Side-chain requirements for a minibinder against elongation factor P

The surface that this binder covers on elongation factor P, a bacterial translation factor, is made of β-strands and adjoining loops, with aromatic and aliphatic side chains lying among polar and acidic ones. The binder, a 94-residue miniprotein, lays two helices across it.

Target sequence: MASTADFKNGLVLQIDGQLWQIVEFQHVKPGKGPAFVRTKLKNVVSGKVVDKTYNAGVKVETATVDRRDATYLYRDGSDFVFMDSEDFEQHPLPESLVGRLADFLLESMPVQIAFHDGTPLYLELPVSVELEVTHTEPGLQGDRSSAGTKPATVETGAEIQVPLFINTGDRLKVDTRDGSYLGRVNA

Starting binder sequence: SSPAARRRRARALAGLRQFLPLVRRYLYSREPLTPSQLRTQLVILAAIARVLGGGSDRRKARALRRLKRRYDRARSDEEKRRILREMLEVVEAR

The predicted pose of the binder on its target:
Amino acid sequence: MASTADFKNGLVLQIDGQLWQIVEFQHVKPGKGPAFVRTKLKNVVSGKVVDKTYNAGVKVETATVDRRDATYLYRDGSDFVFMDSEDFEQHPLPESLVGRLADFLLESMPVQIAFHDGTPLYLELPVSVELEVTHTEPGLQGDRSSAGTKPATVETGAEIQVPLFINTGDRLKVDTRDGSYLGRVNA
Amino acid sequence: SSPAARRRRARALAGLRQFLPLVRRYLYSREPLTPSQLRTQLVILAAIARVLGGGSDRRKARALRRLKRRYDRARSDEEKRRILREMLEVVEAR
């Protein structure tokens, strides 16, 4: 338990079951009326930023987010199982928490897992990943358009939009944040 | 090594050994393994080798490192799978 006097950038607040990080705050002492604190809060999981104002001295609940390095090893039913890089403990993450990131997860891939009180909050991948194309149609060509895209299935089963020149067997660099094609990897 | 270091290695080894039933299931299944699935088994077995090399069983650690070098030079997934089976048997030997 803390108060507005303890506010600092990076402090994590627990509000209505969600975690919010202070990214900006300003103490205000008006000439008349009670002092208050304006904040910008970033949701730890979603990244959404909101403004919130607190009366000075209000008590708030805080939290610690612990980030651990890990390696993705395999699926076990609906869980993705990771090995902690430091103590080698298993960290099973449910499919619901991994979500769309499953499209970019390869066995043996390094990741970070964010924890609060021993409970995993979210999975963080490297900003890009290399994925092999397992199926794509040849580009429909006979015209000069190279600006078009087509779907390609990659080794994770995900579908990535790629330039028409991409062939089955090519390796792609893919942005793990939005699934966008970043380039072809030399063999 | 200090008593604290020995305790840390013992805990690390215990954690790693919890993966061994799955390693065995993968390596002795009838299905072919993908290159990434083979690499996953190697990651676990290599981590065990590193912990053993810190003093717990240096002879096993050396045997495992030699097998890892053979894995790195192997030219087929079948050969890699055989080497990983050898590594697993070294880990599980008394």

In the starting design, Ala12 and Leu16 of binder helix 1 and Ala47 of helix 2 gather around target Phe88. Further along helix 1, Phe19 meets target Leu73, Tyr74, Met83 and Gln90, and Leu22 rests on target Tyr74. On helix 2, Thr40 and Ile44 cover target Leu73, Ser36 hydrogen-bonds to target Glu107, and Arg39 lies against target Ser108.

All structures and binding effects described here are computed, not measured. Each mutant is made from, and compared with, the parent, meaning the best design up to that point.

(1) Model output for Leu16Met with Phe19His indicates greatly impaired binding. In the parent, these helix 1 residues cover target Phe88 and the neighbouring patch around Leu73 and Met83. The mutant cannot be placed reliably on the target, so its contacts are unknown. Poorer hydrophobic packing is a plausible cause, but neither swap can be blamed individually.

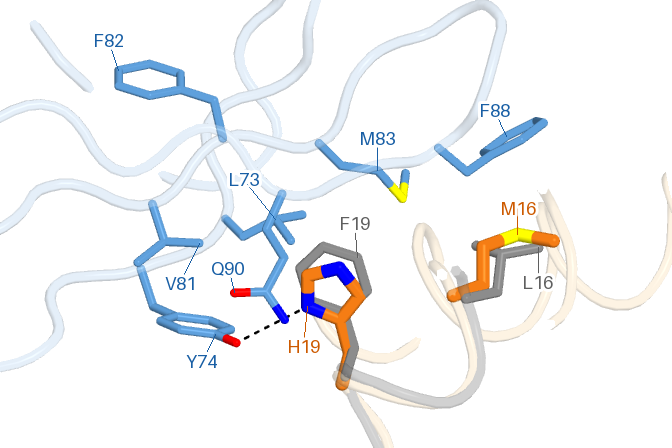
Leu16Met and Phe19His near target Leu73, Tyr74, Met83, Phe88 and Gln90, with old side chains gray, new ones orange and target residues blue. Only one of the repeated predictions is pictured each time, with dashes for its possible hydrogen bonds; the description keeps to bonds found in a majority of the models.

(2) The Leu16Glu swap is predicted to hurt binding severely. Leucine offers a nonpolar surface to the ring of target Phe88, whereas with glutamate no dependable bound arrangement emerges. A carboxylate here would presumably have to shed water without finding a compensating partner.

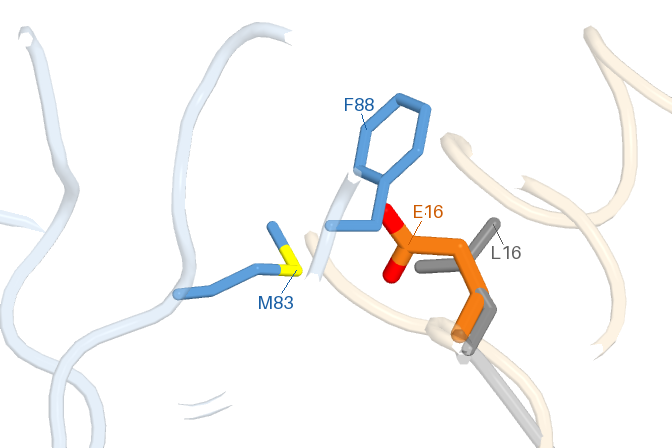
Leu16Glu overlaid on the parent's pose, beside target Met83 and Phe88.

(3) The Thr40Lys mutant is expected to bind the target far worse. The compact threonine on helix 2 sits against target Leu73, and its replacement leaves the binding geometry uncertain. This position probably has too little room for a long, charged side chain.

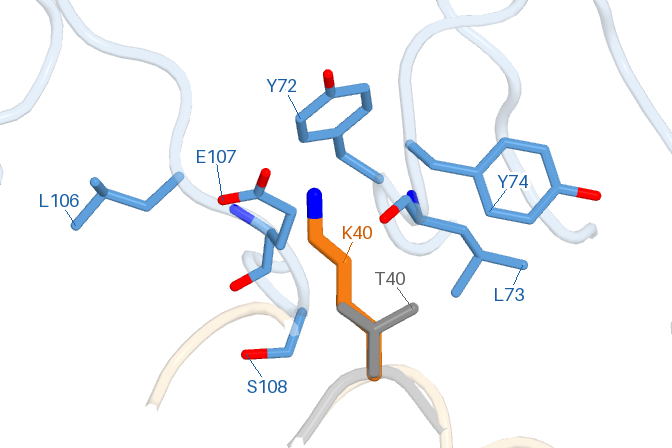
Thr40Lys overlaid on the parent's pose, near target Leu73, Glu107 and Ser108.

(4) Predicted binding under Leu16Ala is impaired, though less drastically than with glutamate. Again no trustworthy complex is obtained. Alanine is nonpolar but probably too short to reproduce the leucine's contact with target Phe88, so the two single swaps suggest that binder position 16 needs both hydrophobicity and reach.

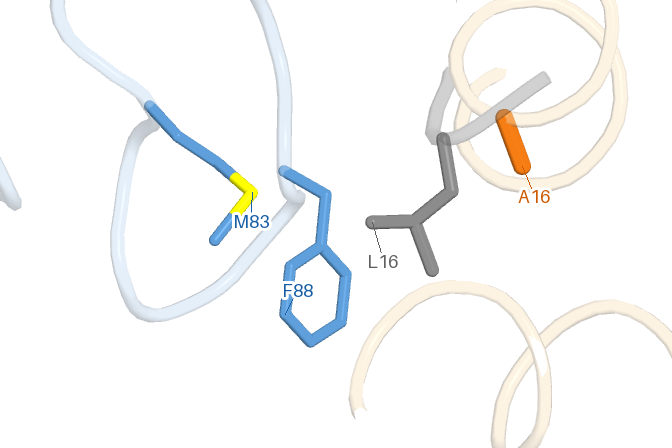
Leu16Ala superimposed on the parent's pose, with target Met83 and Phe88.

(5) What Phe19Gln does, in the model, is leave binding about as it was. Glutamine gives up the ring's contacts with target Leu73 and Met83, but stays against Tyr74 and Gln90 and hydrogen-bonds to both. Elsewhere, binder Arg11 gains a salt bridge to target Glu89, and binder Arg50 meets target Phe88. These gains appear to offset the lost packing, and the swap is not retained.

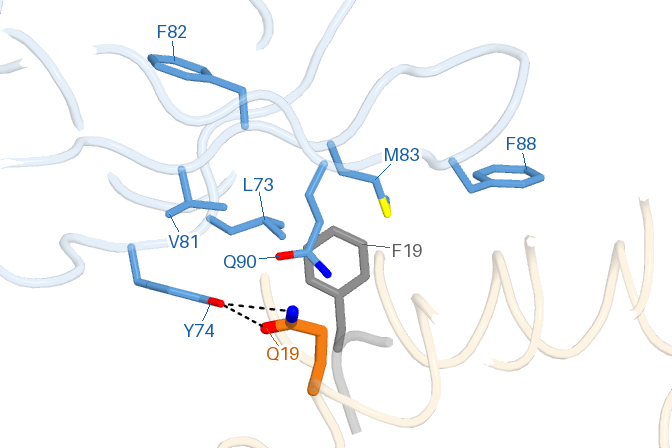
Phe19Gln among target Leu73, Tyr74, Met83, Phe88 and Gln90.

(6) Model output for Gln18Lys shows essentially unaltered binding. The helix 1 glutamine only grazes target Gln90, while lysine forms a salt bridge with target Glu89. An ion pair at the edge of an interface competes with water, which may be why this one adds so little. The starting design remains the parent.

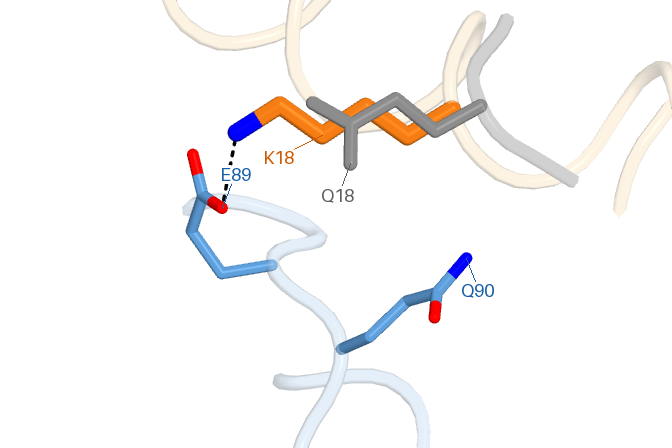
Gln18Lys beside target Glu89 and Gln90.

(7) The combined Gln18Glu and Phe19Trp change is predicted to help binding. Binder Glu18, like the glutamine before it, hardly reaches target Gln90. Tryptophan keeps the contacts with target Leu73, Tyr74, Met83 and Gln90, extends to Val81 and Phe82, and hydrogen-bonds to the backbone of Phe88. This points to the larger indole ring and its NH donor, although the effects of the two swaps cannot be separated. Both pass into the new parent.

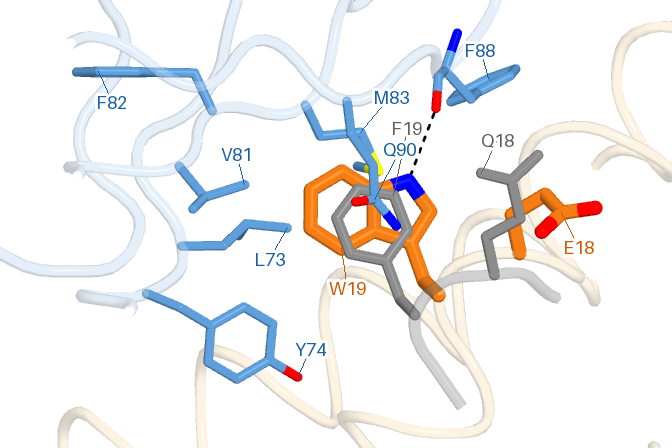
Gln18Glu and Phe19Trp with target Leu73, Tyr74, Val81, Phe82, Met83, Phe88 and Gln90.

(8) The Tyr28Leu mutant is expected to bind about as well as the parent. Neither residue at this helix 1 position makes a lasting contact with the target, which is consistent with the lack of effect. The parent keeps its tyrosine.

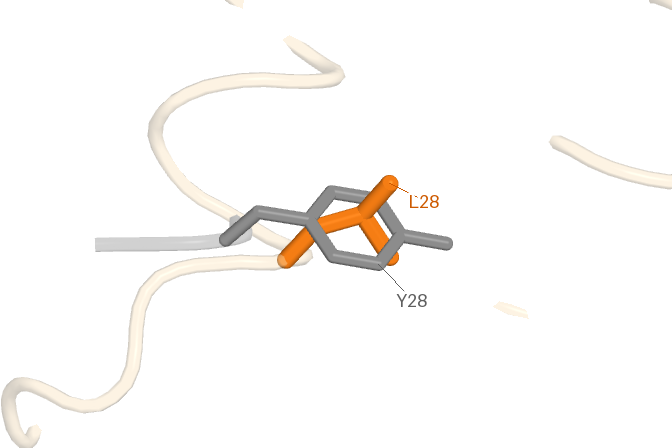
Tyr28Leu on the binder, with no target residue near enough to be drawn.

(9) Computed binding under Val23Gln with Tyr26Ile is severely impaired. In the parent's helix 1, Tyr26 leans on target Tyr74 and Val23 brushes the same ring; the mutant has no well-defined placement. Either losing the aromatic contact or introducing a polar amide nearby could be responsible, and the pair is discarded.

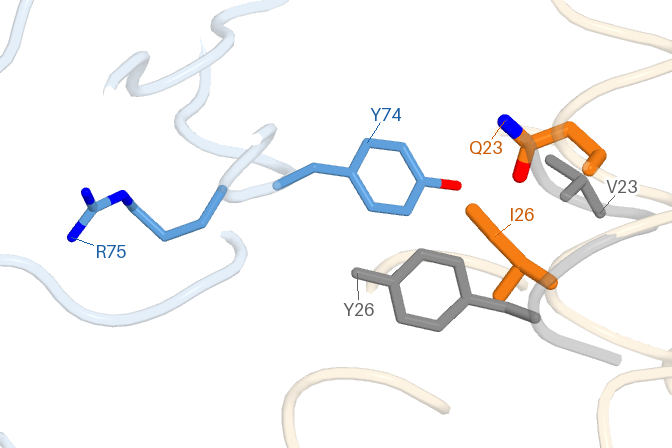
Val23Gln and Tyr26Ile overlaid on the parent's pose, near target Tyr74 and Arg75.

(10) What Gly15Arg does is boost predicted binding. Lacking a side chain, this helix 1 glycine makes only marginal contact with target Asp87 and Phe88. Arginine lies along target Phe88 and Glu89 and forms a salt bridge with the latter. Its pairing of nonpolar contact with complementary charge may explain why it helps where binder Lys18, which also bridges to target Glu89, does not. Arg15 joins the parent.

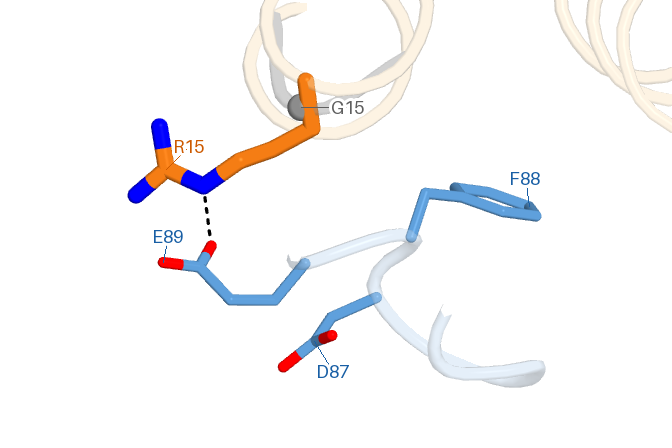
Gly15Arg beside target Asp87, Phe88 and Glu89.

(11) Model output for Trp19Met indicates improved binding. Methionine retains the contacts with target Leu73, Met83 and Gln90, while losing those with Tyr74, Val81 and Phe82 and the hydrogen bond to the Phe88 backbone. The contacts alone do not explain the gain. A flexible nonpolar chain may simply fit better in a binder that now carries Arg15. This mutant becomes the parent.

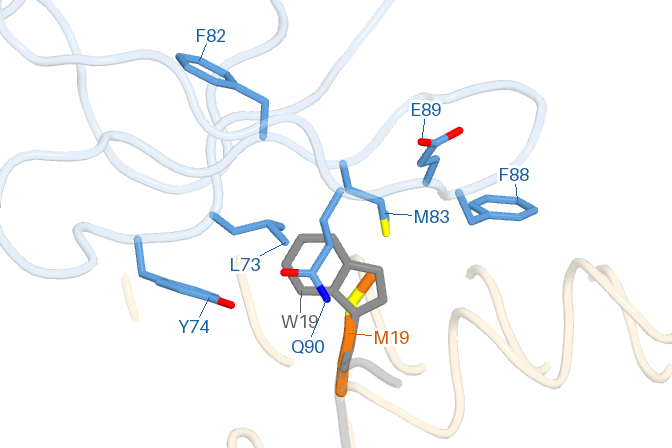
Trp19Met among target Leu73, Tyr74, Met83, Phe88 and Gln90.

(12) The Ala12Phe swap is computed to hurt binding greatly. The alanine methyl on helix 1 sits directly against target Phe88, and with phenylalanine no credible docking is found. The likeliest reading is that a second ring cannot fit where the helix already approaches so closely.

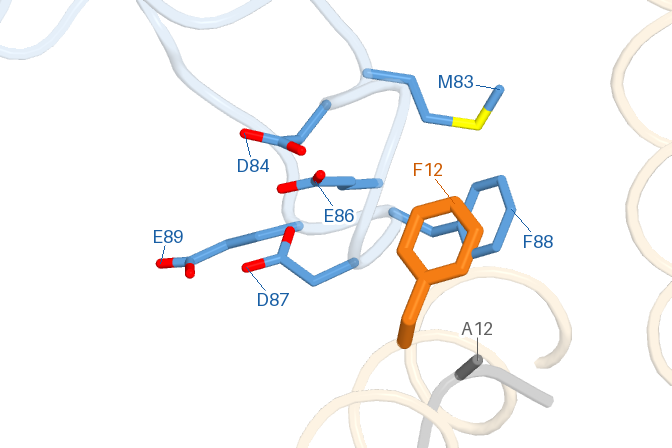
Ala12Phe superimposed on the parent's pose, near target Met83, Asp87, Phe88 and Glu89.

(13) The Arg39Tyr mutant is expected to bind far worse. In the current parent, this helix 2 arginine hydrogen-bonds to target Ser108. Tyrosine still touches the serine but makes no such bond, and the hydrogen bond from binder Ser36 to target Glu107 also disappears. The rigid ring seems to disturb the polar attachment to this part of the target.

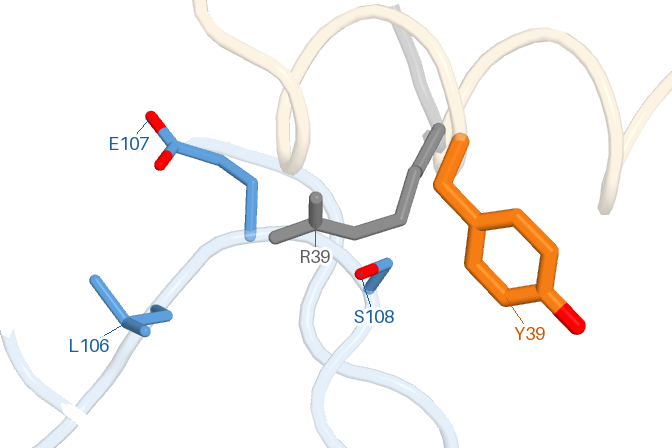
Arg39Tyr beside target Leu106, Glu107 and Ser108.

(14) Modelled binding under Val51Thr is strongly impaired. The helix 2 valine presses against target Phe88, whereas threonine scarcely meets it. Because the two side chains have nearly the same shape, the loss probably reflects the exchange of a methyl for a hydroxyl beside the aromatic ring.

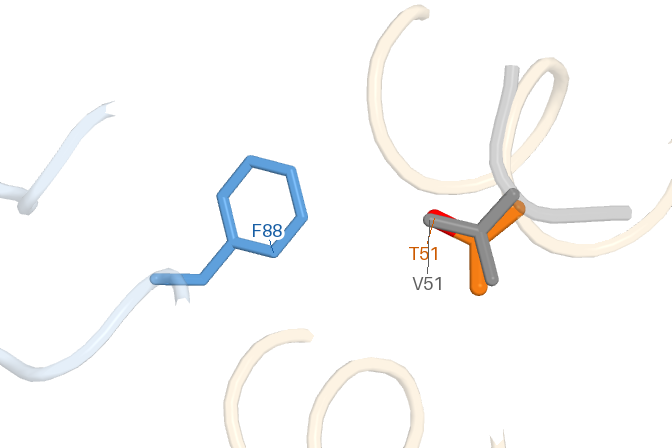
Val51Thr next to target Phe88.

(15) What Thr40His does is sharply reduce predicted binding. In this parent, threonine both contacts target Leu73 and hydrogen-bonds to the backbone of target Ser108. The histidine mutant cannot be positioned with any certainty. Taken with the lysine result, this suggests a tight site suited to threonine's small size, methyl and hydroxyl.

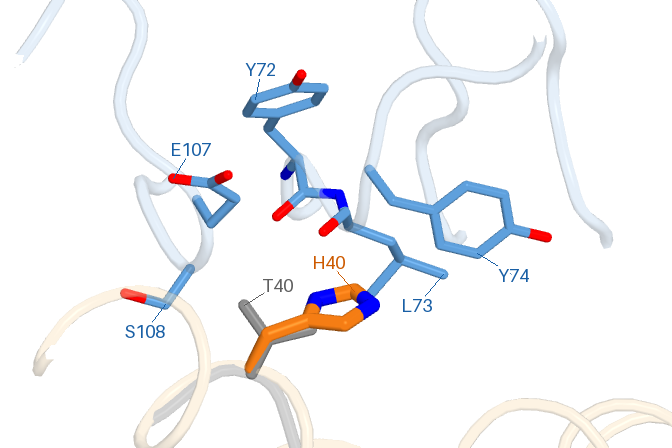
Thr40His overlaid on the parent's pose, near target Leu73, Glu107 and Ser108.

(16) Model output for Ala47Leu shows heavily impaired binding. Alanine on helix 2 abuts target Phe88, and the leucine mutant yields no reliable complex. As at binder position 12, added hydrophobic bulk probably crowds the ring. The parent is unchanged.

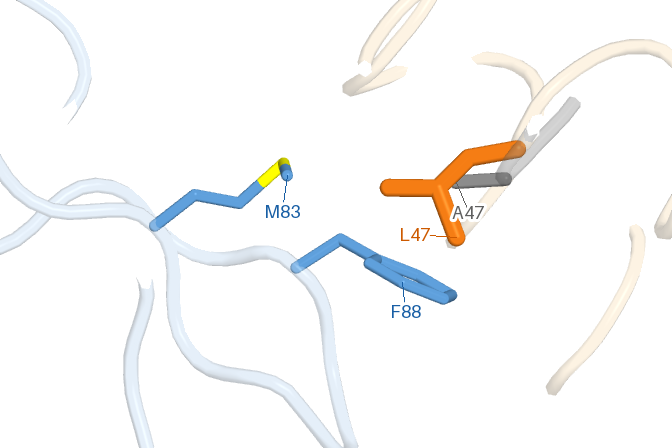
Ala47Leu beside target Met83 and Phe88.

The best design overall is mutant 11, which differs from the start by Gly15Arg, Gln18Glu and Phe19Met. It is predicted to bind far better than the starting design, and its interface is modelled with confidence. In that model, binder Arg15 lies against target Phe88 and Glu89 and hydrogen-bonds to the backbone of Asp87.

Final binder sequence: SSPAARRRRARALARLREMLPLVRRYLYSREPLTPSQLRTQLVILAAIARVLGGGSDRRKARALRRLKRRYDRARSDEEKRRILREMLEVVEAR

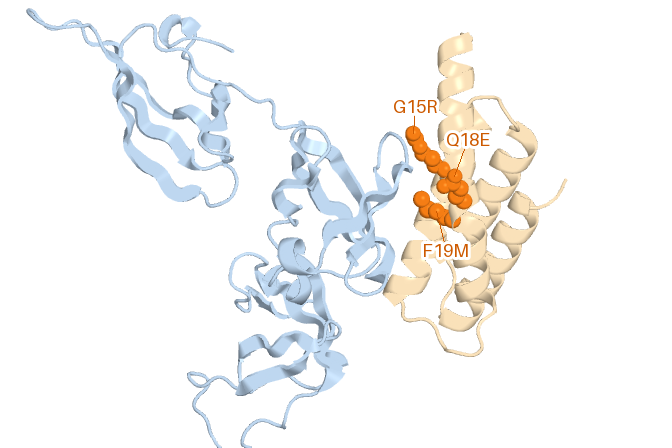
The whole final complex, with the target pale blue, the binder pale orange and the changed side chains Arg15, Glu18 and Met19 as orange spheres.

The predictions favor, above all, a closely fitted nonpolar enclosure for target Phe88. The binder supplies it with small alanines at positions 12 and 47 and larger aliphatic residues, Leu16 and Val51, while arginine at position 15 adds packing and reaches the acidic residues on either side of the ring. Binder position 19, facing target Leu73, Met83 and Gln90, is more permissive: methionine is favored over tryptophan in the background tested, and even glutamine matches the original phenylalanine. Binder Leu22, Val43 and Ile44 extend the nonpolar contact to target Tyr74, Thr71 and Leu73, respectively, although no mutant tests them.

Near target Glu107 and Ser108, the predictions favor hydrogen-bonding side chains, namely binder Ser36, Arg39 and a compact Thr40. The binder swaps to avoid are those that add bulk at positions 12, 40 or 47, shorten or charge position 16, make position 51 polar, put tyrosine at position 39, or replace Val23 and Tyr26 together. An extra salt bridge or a longer set of contacts does not by itself improve predicted binding, which appears to depend more on matching each side chain's size and polarity to the surface it faces.